Engineer: The target is methylamine utilization protein from a Candidatus Rokubacteria bacterium: MTERIARLAALVPFGLLGLLQPAAAQDCKTTHEVEITFQGARGFKPRELHVRVGDCVRWVNETHIEHSAVAVDRSFHTGTLMPGSANVIKFDTPGDVPYTCGPHPPMVGKIVVEP

The starting antibody Fv, with heavy (HC) and light (LC) chains each numbered sequentially, is: VH: EVQLVQSGAEVKKPGASVKVSCKASGYSFLNYPLYWVRQAPGQGLEWIGEIMPVEDKTNFNEKFKSRATLTVDTSTSTAYLELSSLRSEDTAVYYCARLNGPIYWGQGTLVTVSS VL: DIQMTQSPSSLSASVGDRVTITCKASQNIGSFLAWFQQKPGKAPKGLIRSASSLLSGVPSRFSGSGSGTDFTLTISSLQPEDFATYYCQQSLSTVTTFGQGTKVEIK

Predicted complex (target, then binder):
């Protein structure tokens, strides 16, 4: 189903998503994807994602409401993800990075960054 | 390459204000917080506050909250610290930094407050 | 606010020594702790995040351990370039706090 990725790429909004585009400031080795599928504790898929230093993660909002991914230690914030939109965060530091959804704190996930 | 480049040294009289700039490059400016930290001569590190550019949201050390203002200009990827009602004990090197994830420090800005 | 207390405030050591610096948090901070090195006249440099995760380019003689309230930075074999002041920092709270620093001096 390329529609999810193609729609998000095609739906890169004229305004704020242009400011969220990773290419202006980031150089990703590999880009991994987390889907946001519903409002609930397991709404991030996968909930735990393993990446390597220099990789990026793309959060894709497949729901009809606003979401975000925000590190518990505030080390990153995707910004508000409108329905159908996405943003990319680069991970350059090894370690565990737990995160939540800003509007929906019970939604949790974790990025595990390996050397 | 991530860089945080700060404005030059300042000499101020008591009661004046100072505005220190921090121009960021090499990363997605909106998606990561910037921290302001100062260090008086011979002293340790003292946190002033943080700003999350995507939300334009600030958190302050209560000690500085009444005198400090943190702002960003997203079009230039530049953060600002303004400290008002300066006293001699505000003499310090002021740093901008990314903390809690990848760690980057600006080169520091010496602010000297003397009569 | 979460108070961070470092011990010792200073120490003297020789090249090749094993150096241990501790940091105690006033409440449980999990593993939300970083270590920094600072040389005179320079900006701080990150060493470790998340209590034990070594940052890129940091020599393997540096290691961090601990969780909860008690944390340790260890330099397994001190080198001439390691004479500096070391700080811990907690990142759990929105009010960021640093330890007071530990100066490592040549004996």
């Amino acid at each position: 189903m390329t529609e999810r990725i193609a729609r998000l790429a095609a739906l890169v909004p004229f305004g704020l998503l242009g400011l969220l585009q990773p290419a202006a400031a980031q150089d990703c080795k590999t880009t991994h994807e987390v889907e946001i599928t519903f409002q609930g504790a397991r709404g991030f898929k996968p909930r735990e994602l393993h990446v390597r230093v220099g990789d990026c993660v793309r959060w894709v909002n497949e729901t009809h409401i606003e979401h975000s991914a925000v590190a518990v230690d505030r080390s990153f914030h995707t910004g508000t993800l409108m329905p159908g939109s996405a943003n990319v965060i680069k991970f350059d530091t090894p370690g565990d990075v737990p995160y939540t959804c800003g509007p929906h704190p019970p939604m949790v996930g974790k990025i595990v960054v390996e050397p | 390459e991530v860089q945080l480049v700060q404005s030059g040294a300042e000499v101020k009289k008591p009661g004046a204000s100072v505005k220190v700039s921090c121009k960021a490059s090499g990363y997605s400016f909106l998606n990561y917080p910037l921290y302001w930290v100062r260090q008086a001569p011979g002293q340790g590190l003292e946190w002033i506050g943080e700003i999350m550019p995507v939300e334009d949201k600030t958190n302050f050390n209560e000690k500085f909250k009444s005198r400090a203002t943190l702002t960003v200009d997203t079009s230039t990827s530049t953060a600002y610290l303004e400290l008002s009602s300066l006293r001699s004990e505000d003499t310090a090197v002021y740093y901008c930094a990314r903390l809690n994830g990848p760690i980057y420090w600006g080169q520091g800005t010496l602010v000297t407050v003397s009569s | 606010d979460i108070q961070m207390t470092q011990s010792p405030s200073s120490l003297s050591a020789s090249v090749g020594d094993r150096v241990t610096i501790t940091c105690k948090a006033s409440q449980n901070i999990g593993s939300f702790l970083a270590w920094f090195q600072q040389k005179p006249g320079k900006a701080p440099k990150g060493l470790i995040r998340s209590a034990s995760s070594l940052l890129s380019g940091v020599p393997s003689r540096f290691s961090g351990s601990g969780s909860g309230t008690d944390f340790t930075l260890t330099i397994s074999s001190l080198q001439p370039e390691d004479f500096a002041t070391y700080y811990c920092q907690q990142s759990l709270s929105t009010v960021t706090t640093f330890g007071q620093g530990t100066k490592v001096e040549i004996k």

Analyst: All structures and outcomes here are computed predictions, not laboratory measurements.

Engineer: What do HC p.Ser28Thr, p.Pro33Gly and p.Val54Ile do together?

Analyst: Predicted affinity is much higher, and this design becomes the parent sequence. HC Pro33 rests against target Arg74 and Ser75, whereas glycine, which has the amide hydrogen proline lacks, makes a backbone-to-backbone hydrogen bond with Ser75. HC Thr28 turns a contact with target Gln26 into a hydrogen bond, and HC Ile54 still meets target His77 and Gly79. HC Arg98 also gains a salt bridge to target Asp92. No single mutation can take the credit.

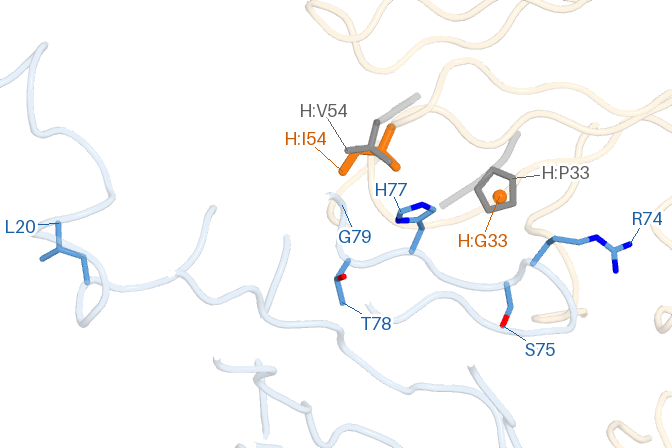
HC p.Val54Ile and p.Pro33Gly near target Arg74, Ser75, His77 and Gly79, with old side chains gray, new ones orange and target residues blue. Dashes in these pictures mark polar contacts in a single prediction; the description keeps to bonds found in a majority of the models.

Engineer: How about HC p.Thr28Tyr with p.Asn31Pro?

Analyst: Computed binding goes down. HC Tyr28 touches target Gln26 without hydrogen bonding, and HC Pro31 keeps the backbone pairing with target His77 but lacks asparagine's side-chain bond to it. The bond from HC Gly33 to target Ser75 also disappears. These losses may outweigh new bonds from HC Glu55 to target Thr80.

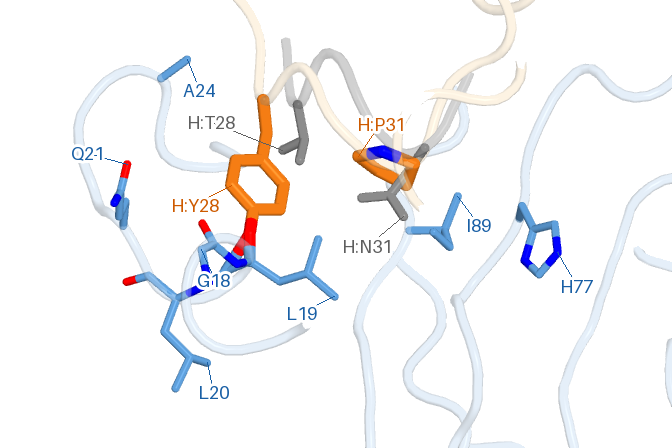
HC p.Asn31Pro and p.Thr28Tyr with target Gln21, Ala24, His77 and Ile89.

Engineer: And HC p.Glu55Met?

Analyst: Predicted affinity is much lower. HC Glu55 lies against target His77 and hydrogen bonds to it. The mutant cannot be placed reliably, so its contacts are unknown, but losing the carboxylate is a plausible cause.

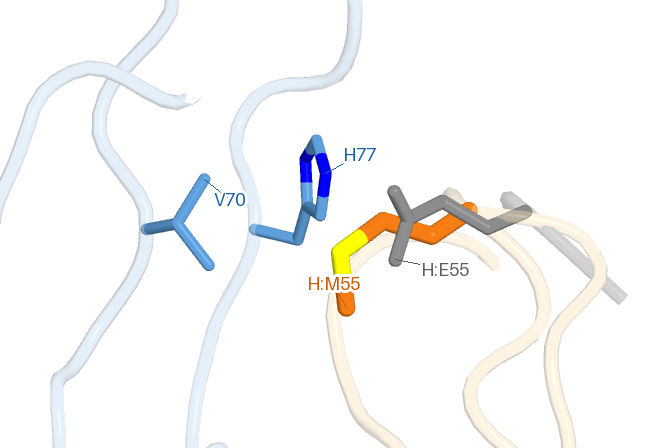
HC p.Glu55Met overlaid on the parent pose, near target Val70 and His77.

Engineer: What happens with HC p.Asn31Met and p.Ile54Tyr?

Analyst: This design is a far poorer predicted binder. HC Met31 gives up the side-chain hydrogen bond to the backbone of target His77, and HC Met52 leaves target Phe76. Yet HC Tyr54 adds hydrogen bonds to target Thr80, so the contacts do not readily explain so large a drop.

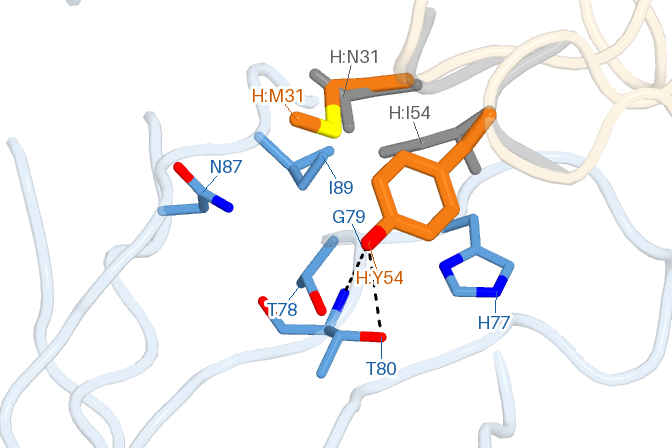
HC p.Asn31Met and p.Ile54Tyr beside target His77 through Thr80 and Ile89.

Engineer: What does LC p.Ser91Tyr do?

Analyst: The predicted effect is negative. The backbone of LC Ser91 hydrogen bonds to target Arg74, while tyrosine sits against target Asp73 instead. LC Leu92 loses its backbone bond to that arginine too, suggesting that the bulky ring disturbs the loop's fit.

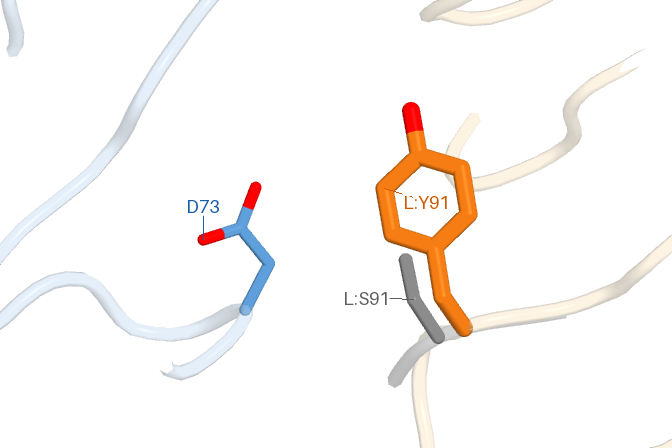
LC p.Ser91Tyr next to target Asp73.

Engineer: How do LC p.Ser53Arg and p.Ser56Thr fare?

Analyst: Computed binding goes up, and both join the parent sequence. LC Ser53 touches target Pro94, whereas the longer arginine lies on target Gly95 and forms a salt bridge with Asp96. LC position 56 only grazes the target either way. The salt bridge is the likelier cause, though this design does not isolate it.

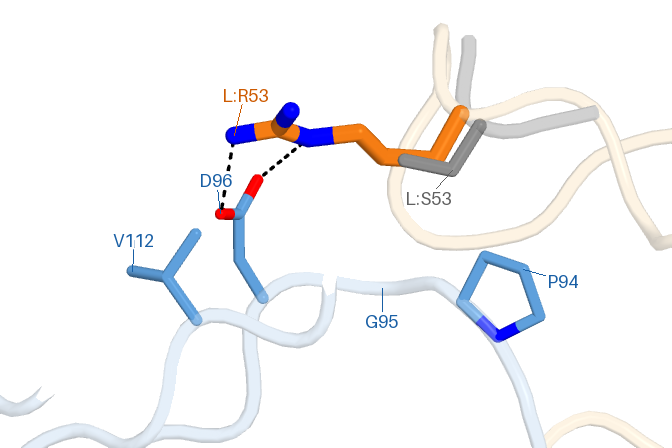
LC p.Ser53Arg with target Pro94, Gly95 and Asp96.

Engineer: What about HC p.Thr28Glu plus p.Glu55Leu?

Analyst: The pair is predicted to be very harmful. It replaces side chains that hydrogen bond to target Gln26 and His77, and no dependable binding geometry emerges. That echoes methionine at HC position 55, although HC Glu28 may contribute.

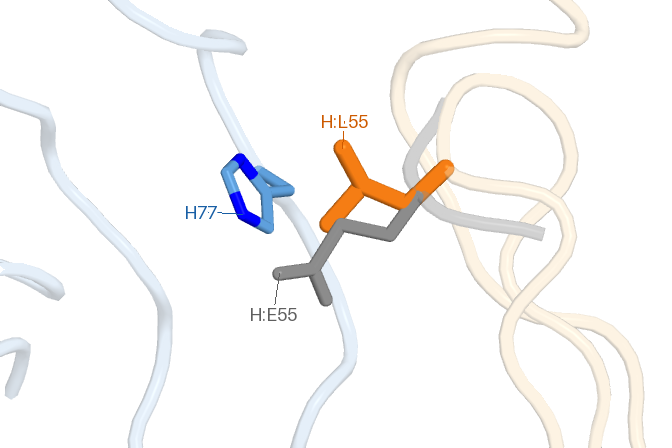
HC p.Glu55Leu superimposed on the parent pose beside target His77.

Engineer: And HC p.Leu99Ala?

Analyst: This is a better predicted binder and becomes the parent sequence. In CDR-H3, leucine presses on target Arg74, while alanine only brushes Arg74 and Ser75. HC Met52 now reaches that arginine, and HC Tyr104 hydrogen bonds to target Asp92. The smaller side chain may let its neighbours settle closer.

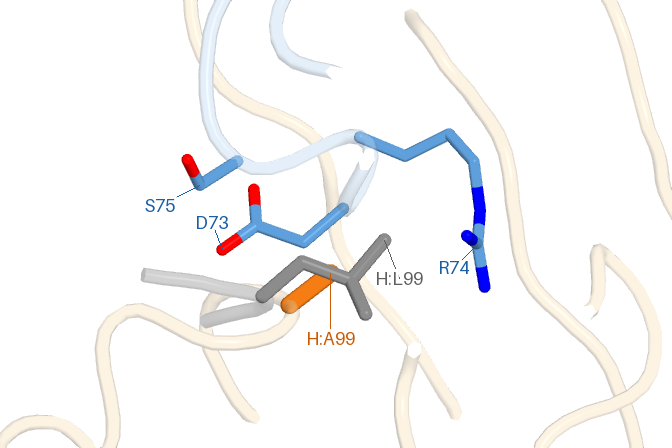
HC p.Leu99Ala near target Asp73, Arg74 and Ser75.

Engineer: What comes of HC p.Tyr27Phe?

Analyst: It is predicted to be harmless but brings no gain, so the parent sequence stays. Neither ring holds a lasting contact with the target. The bond from HC Tyr104 to target Asp92 is lost without evident cost.

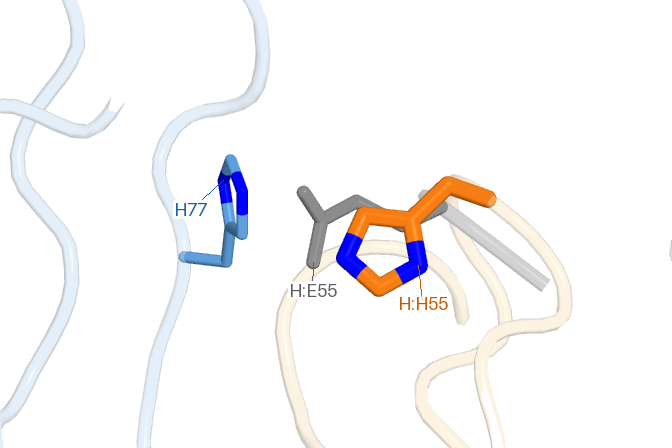
HC p.Glu55His overlaid on the parent pose beside target His77.

Engineer: That histidine mutation, HC p.Glu55His, is a separate design that comes just before HC p.Tyr27Phe. How does each compare with the parent sequence?

Analyst: With histidine, computed binding goes down sharply, and no trustworthy pose remains. Histidine can hydrogen bond but lacks glutamate's negative charge, so polarity alone seems insufficient opposite target His77. HC p.Tyr27Phe, made with HC Glu55 intact, leaves predicted affinity about level.

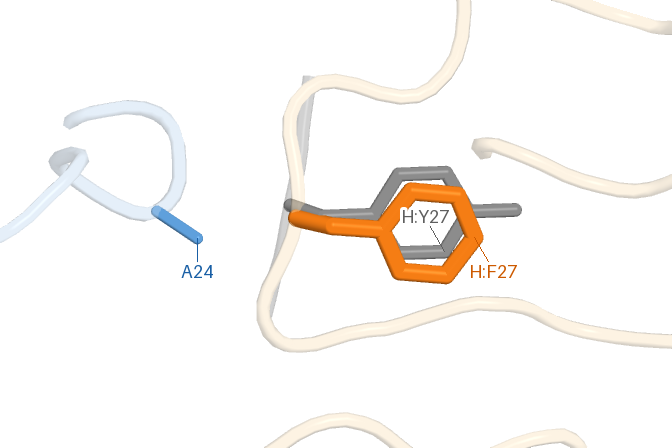
HC p.Tyr27Phe near target Ala24.

Engineer: How does LC p.Arg53Gln fare?

Analyst: Predicted affinity is lower. Glutamine touches target Pro94 and Gly95 but gives up the salt bridge to Asp96, supporting the idea that reaching this aspartate matters.

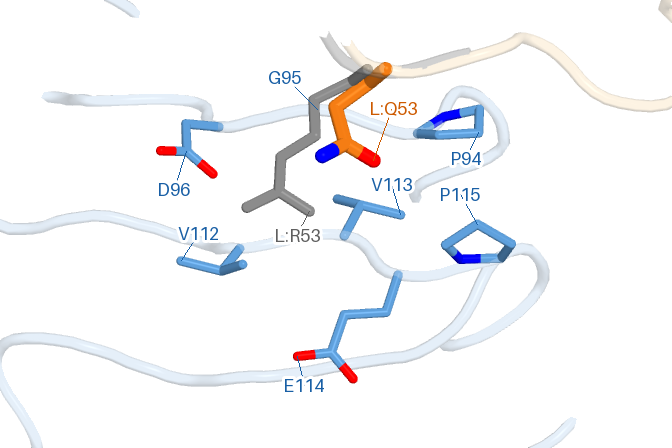
LC p.Arg53Gln with target Pro94, Gly95 and Asp96.

Engineer: And HC p.Gly26Gln with p.Glu55Asp?

Analyst: The predicted effect is neutral, and neither is kept. HC position 26 skims target Ala25 before and after. The shorter HC Asp55 loses the hydrogen bond to target His77 and hardly reaches it. Given the methionine, leucine and histidine designs, negative charge may count for more here than that particular bond.

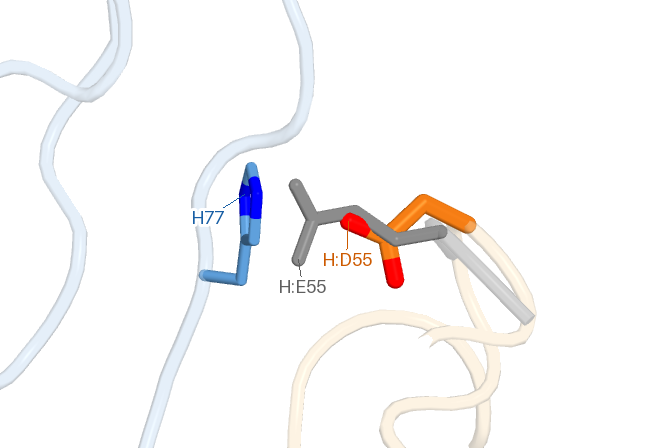
HC p.Glu55Asp beside target His77.

Engineer: What about HC p.Gly101Thr with LC p.Phe32Leu and p.Leu55Tyr?

Analyst: This design is a poorer predicted binder. LC Phe32 spans target Val72, Asp73 and Pro98, while leucine retains only Pro98. LC position 55 shifts from target Pro94 to Thr93, and HC position 101 remains marginal. Reduced aromatic coverage could explain the drop, but the mutations are not separated.

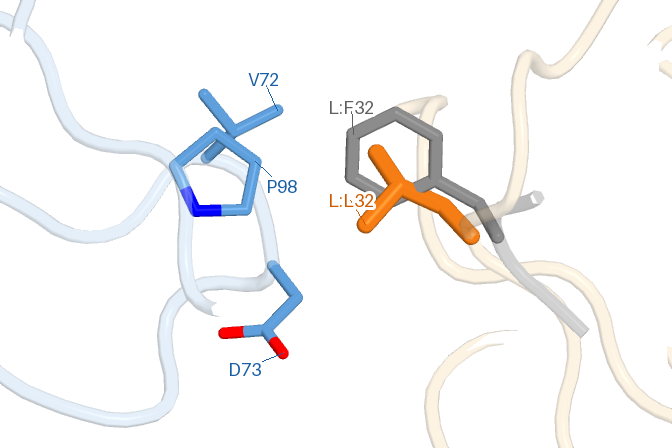
LC p.Phe32Leu with target Val72, Asp73 and Pro98.

Engineer: What do HC p.Met52Lys, p.Arg98Pro and p.Asn100Asp do?

Analyst: The predicted effect is strongly negative, with no reliable placement on the target. In the parent sequence, HC Met52 contacts target Arg74, Phe76 and His77, HC Arg98 pairs with target Asp92, and HC Asn100 bonds to the backbone of target Asp73. The mutations remove a salt bridge and could put like charges beside target Arg74 and Asp73. Any of these might be responsible.

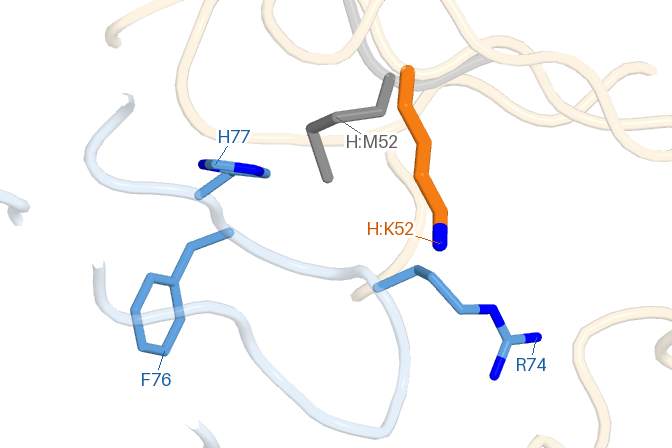
HC p.Met52Lys laid onto the parent pose, with target Arg74, Phe76 and His77.

Engineer: How about HC p.Tyr32Leu with LC p.Ser91Tyr and p.Ser93Asn?

Analyst: Predicted affinity is far lower. HC Tyr32 contacts target Ile89 and bonds to the backbone of Lys90, whereas leucine meets only target Phe76. LC Tyr91 again loses the backbone bond to target Arg74, while LC Asn93 keeps its own. Since LC p.Ser91Tyr alone is predicted to be harmful, it probably shares the blame.

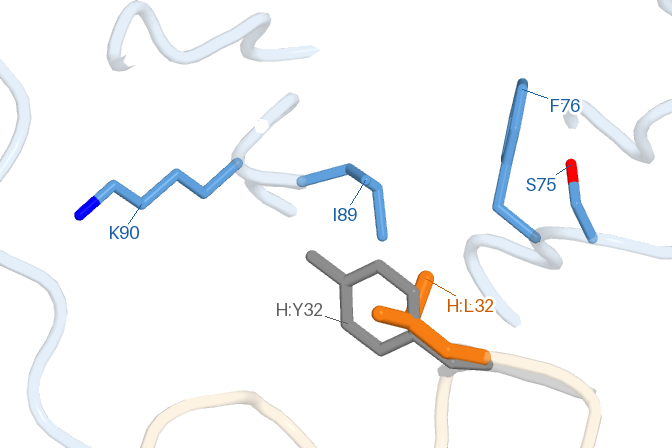
HC p.Tyr32Leu among target Ser75, Phe76, Ile89 and Lys90.

Engineer: And HC p.Thr28His?

Analyst: Computed binding is about unchanged, so threonine stays. In this parent sequence it only grazes target Gln26. Histidine adds closer packing and a backbone hydrogen bond there, to no apparent benefit.

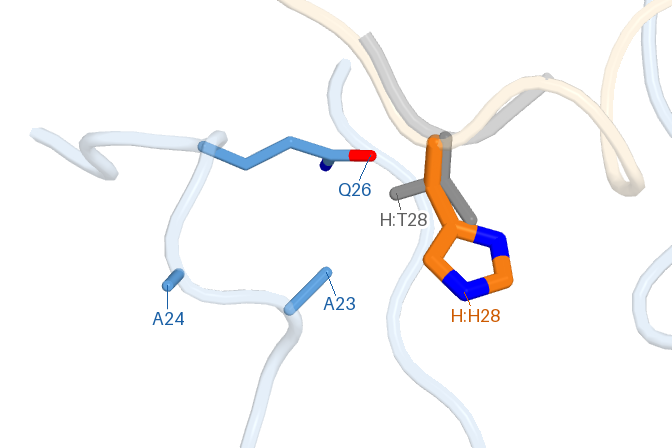
HC p.Thr28His near target Ala23, Ala24 and Gln26.

Engineer: What happens with LC p.Ser50Ile?

Analyst: It is predicted to be very harmful. Serine sits against target Asp96 and hydrogen bonds to its backbone, while isoleucine has no hydroxyl and scarcely makes contact. Neighbouring LC Arg49 also trades its bonds to target Ser75 and Thr93 for one to Pro94. The site seems to suit a small polar side chain.

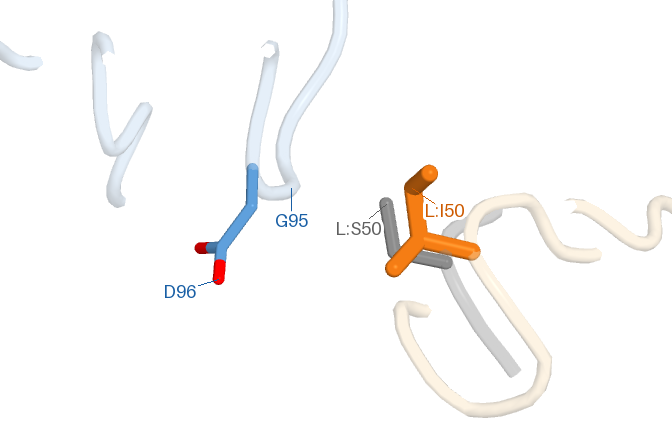
LC p.Ser50Ile beside target Gly95 and Asp96.

Engineer: What does LC p.Arg53Tyr do?

Analyst: Predicted affinity is about the same, and arginine is retained. Tyrosine lies along target Pro94, Gly95 and Asp96, replacing the salt bridge with a hydrogen bond to Asp96. Engaging that aspartate, which serine and glutamine do not, appears to matter more than positive charge.

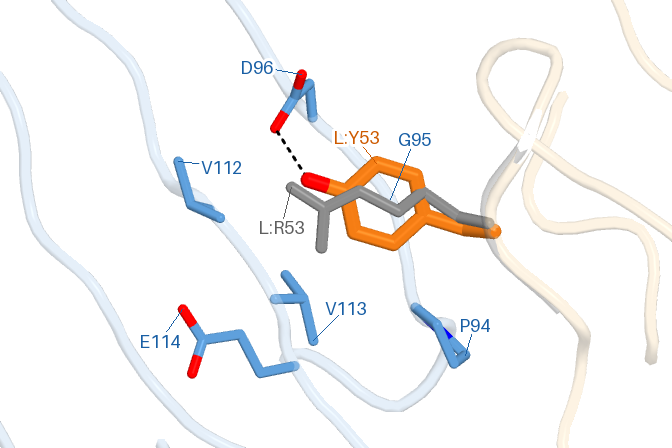
LC p.Arg53Tyr with target Pro94, Gly95 and Asp96.

Engineer: Which design is best overall?

Analyst: The one carrying HC p.Ser28Thr, p.Pro33Gly, p.Val54Ile and p.Leu99Ala with LC p.Ser53Arg and p.Ser56Thr. It is a far better predicted binder than the start, with a confidently modelled interface: VH: EVQLVQSGAEVKKPGASVKVSCKASGYTFLNYGLYWVRQAPGQGLEWIGEIMPIEDKTNFNEKFKSRATLTVDTSTSTAYLELSSLRSEDTAVYYCARANGPIYWGQGTLVTVSS VL: DIQMTQSPSSLSASVGDRVTITCKASQNIGSFLAWFQQKPGKAPKGLIRSASRLLTGVPSRFSGSGSGTDFTLTISSLQPEDFATYYCQQSLSTVTTFGQGTKVEIK

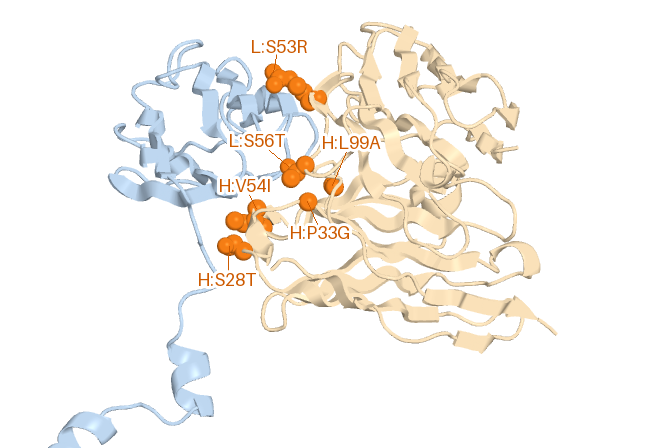
The whole final complex, with the target pale blue, the binder pale orange and the mutated side chains as orange spheres.

Engineer: What does this target want from a binder?

Analyst: The predictions favor a grip on two target stretches, Val72 to Gly79 and Ile89 to Pro98. In the first, target Arg74 pairs with HC Glu50 and bonds to the CDR-L3 backbone, while HC Asn31, Gly33 and Asn100 bond to the target's backbone. An acidic side chain is favored at HC position 55, near target His77, and a small one at HC position 99.

In the second, they favor HC Arg98 opposite target Asp92, a small polar residue at LC position 50, and arginine or tyrosine at LC position 53 to reach target Asp96. Aromatic HC Tyr32 and LC Phe32 look worth keeping, though the evidence for them, as for HC positions 31, 33, 98 and 100, comes from combined mutations.

The predictions argue against removing the acid at HC position 55, adding bulk at LC positions 50 or 91 and, more tentatively, placing like charges beside target Asp73 and Arg74.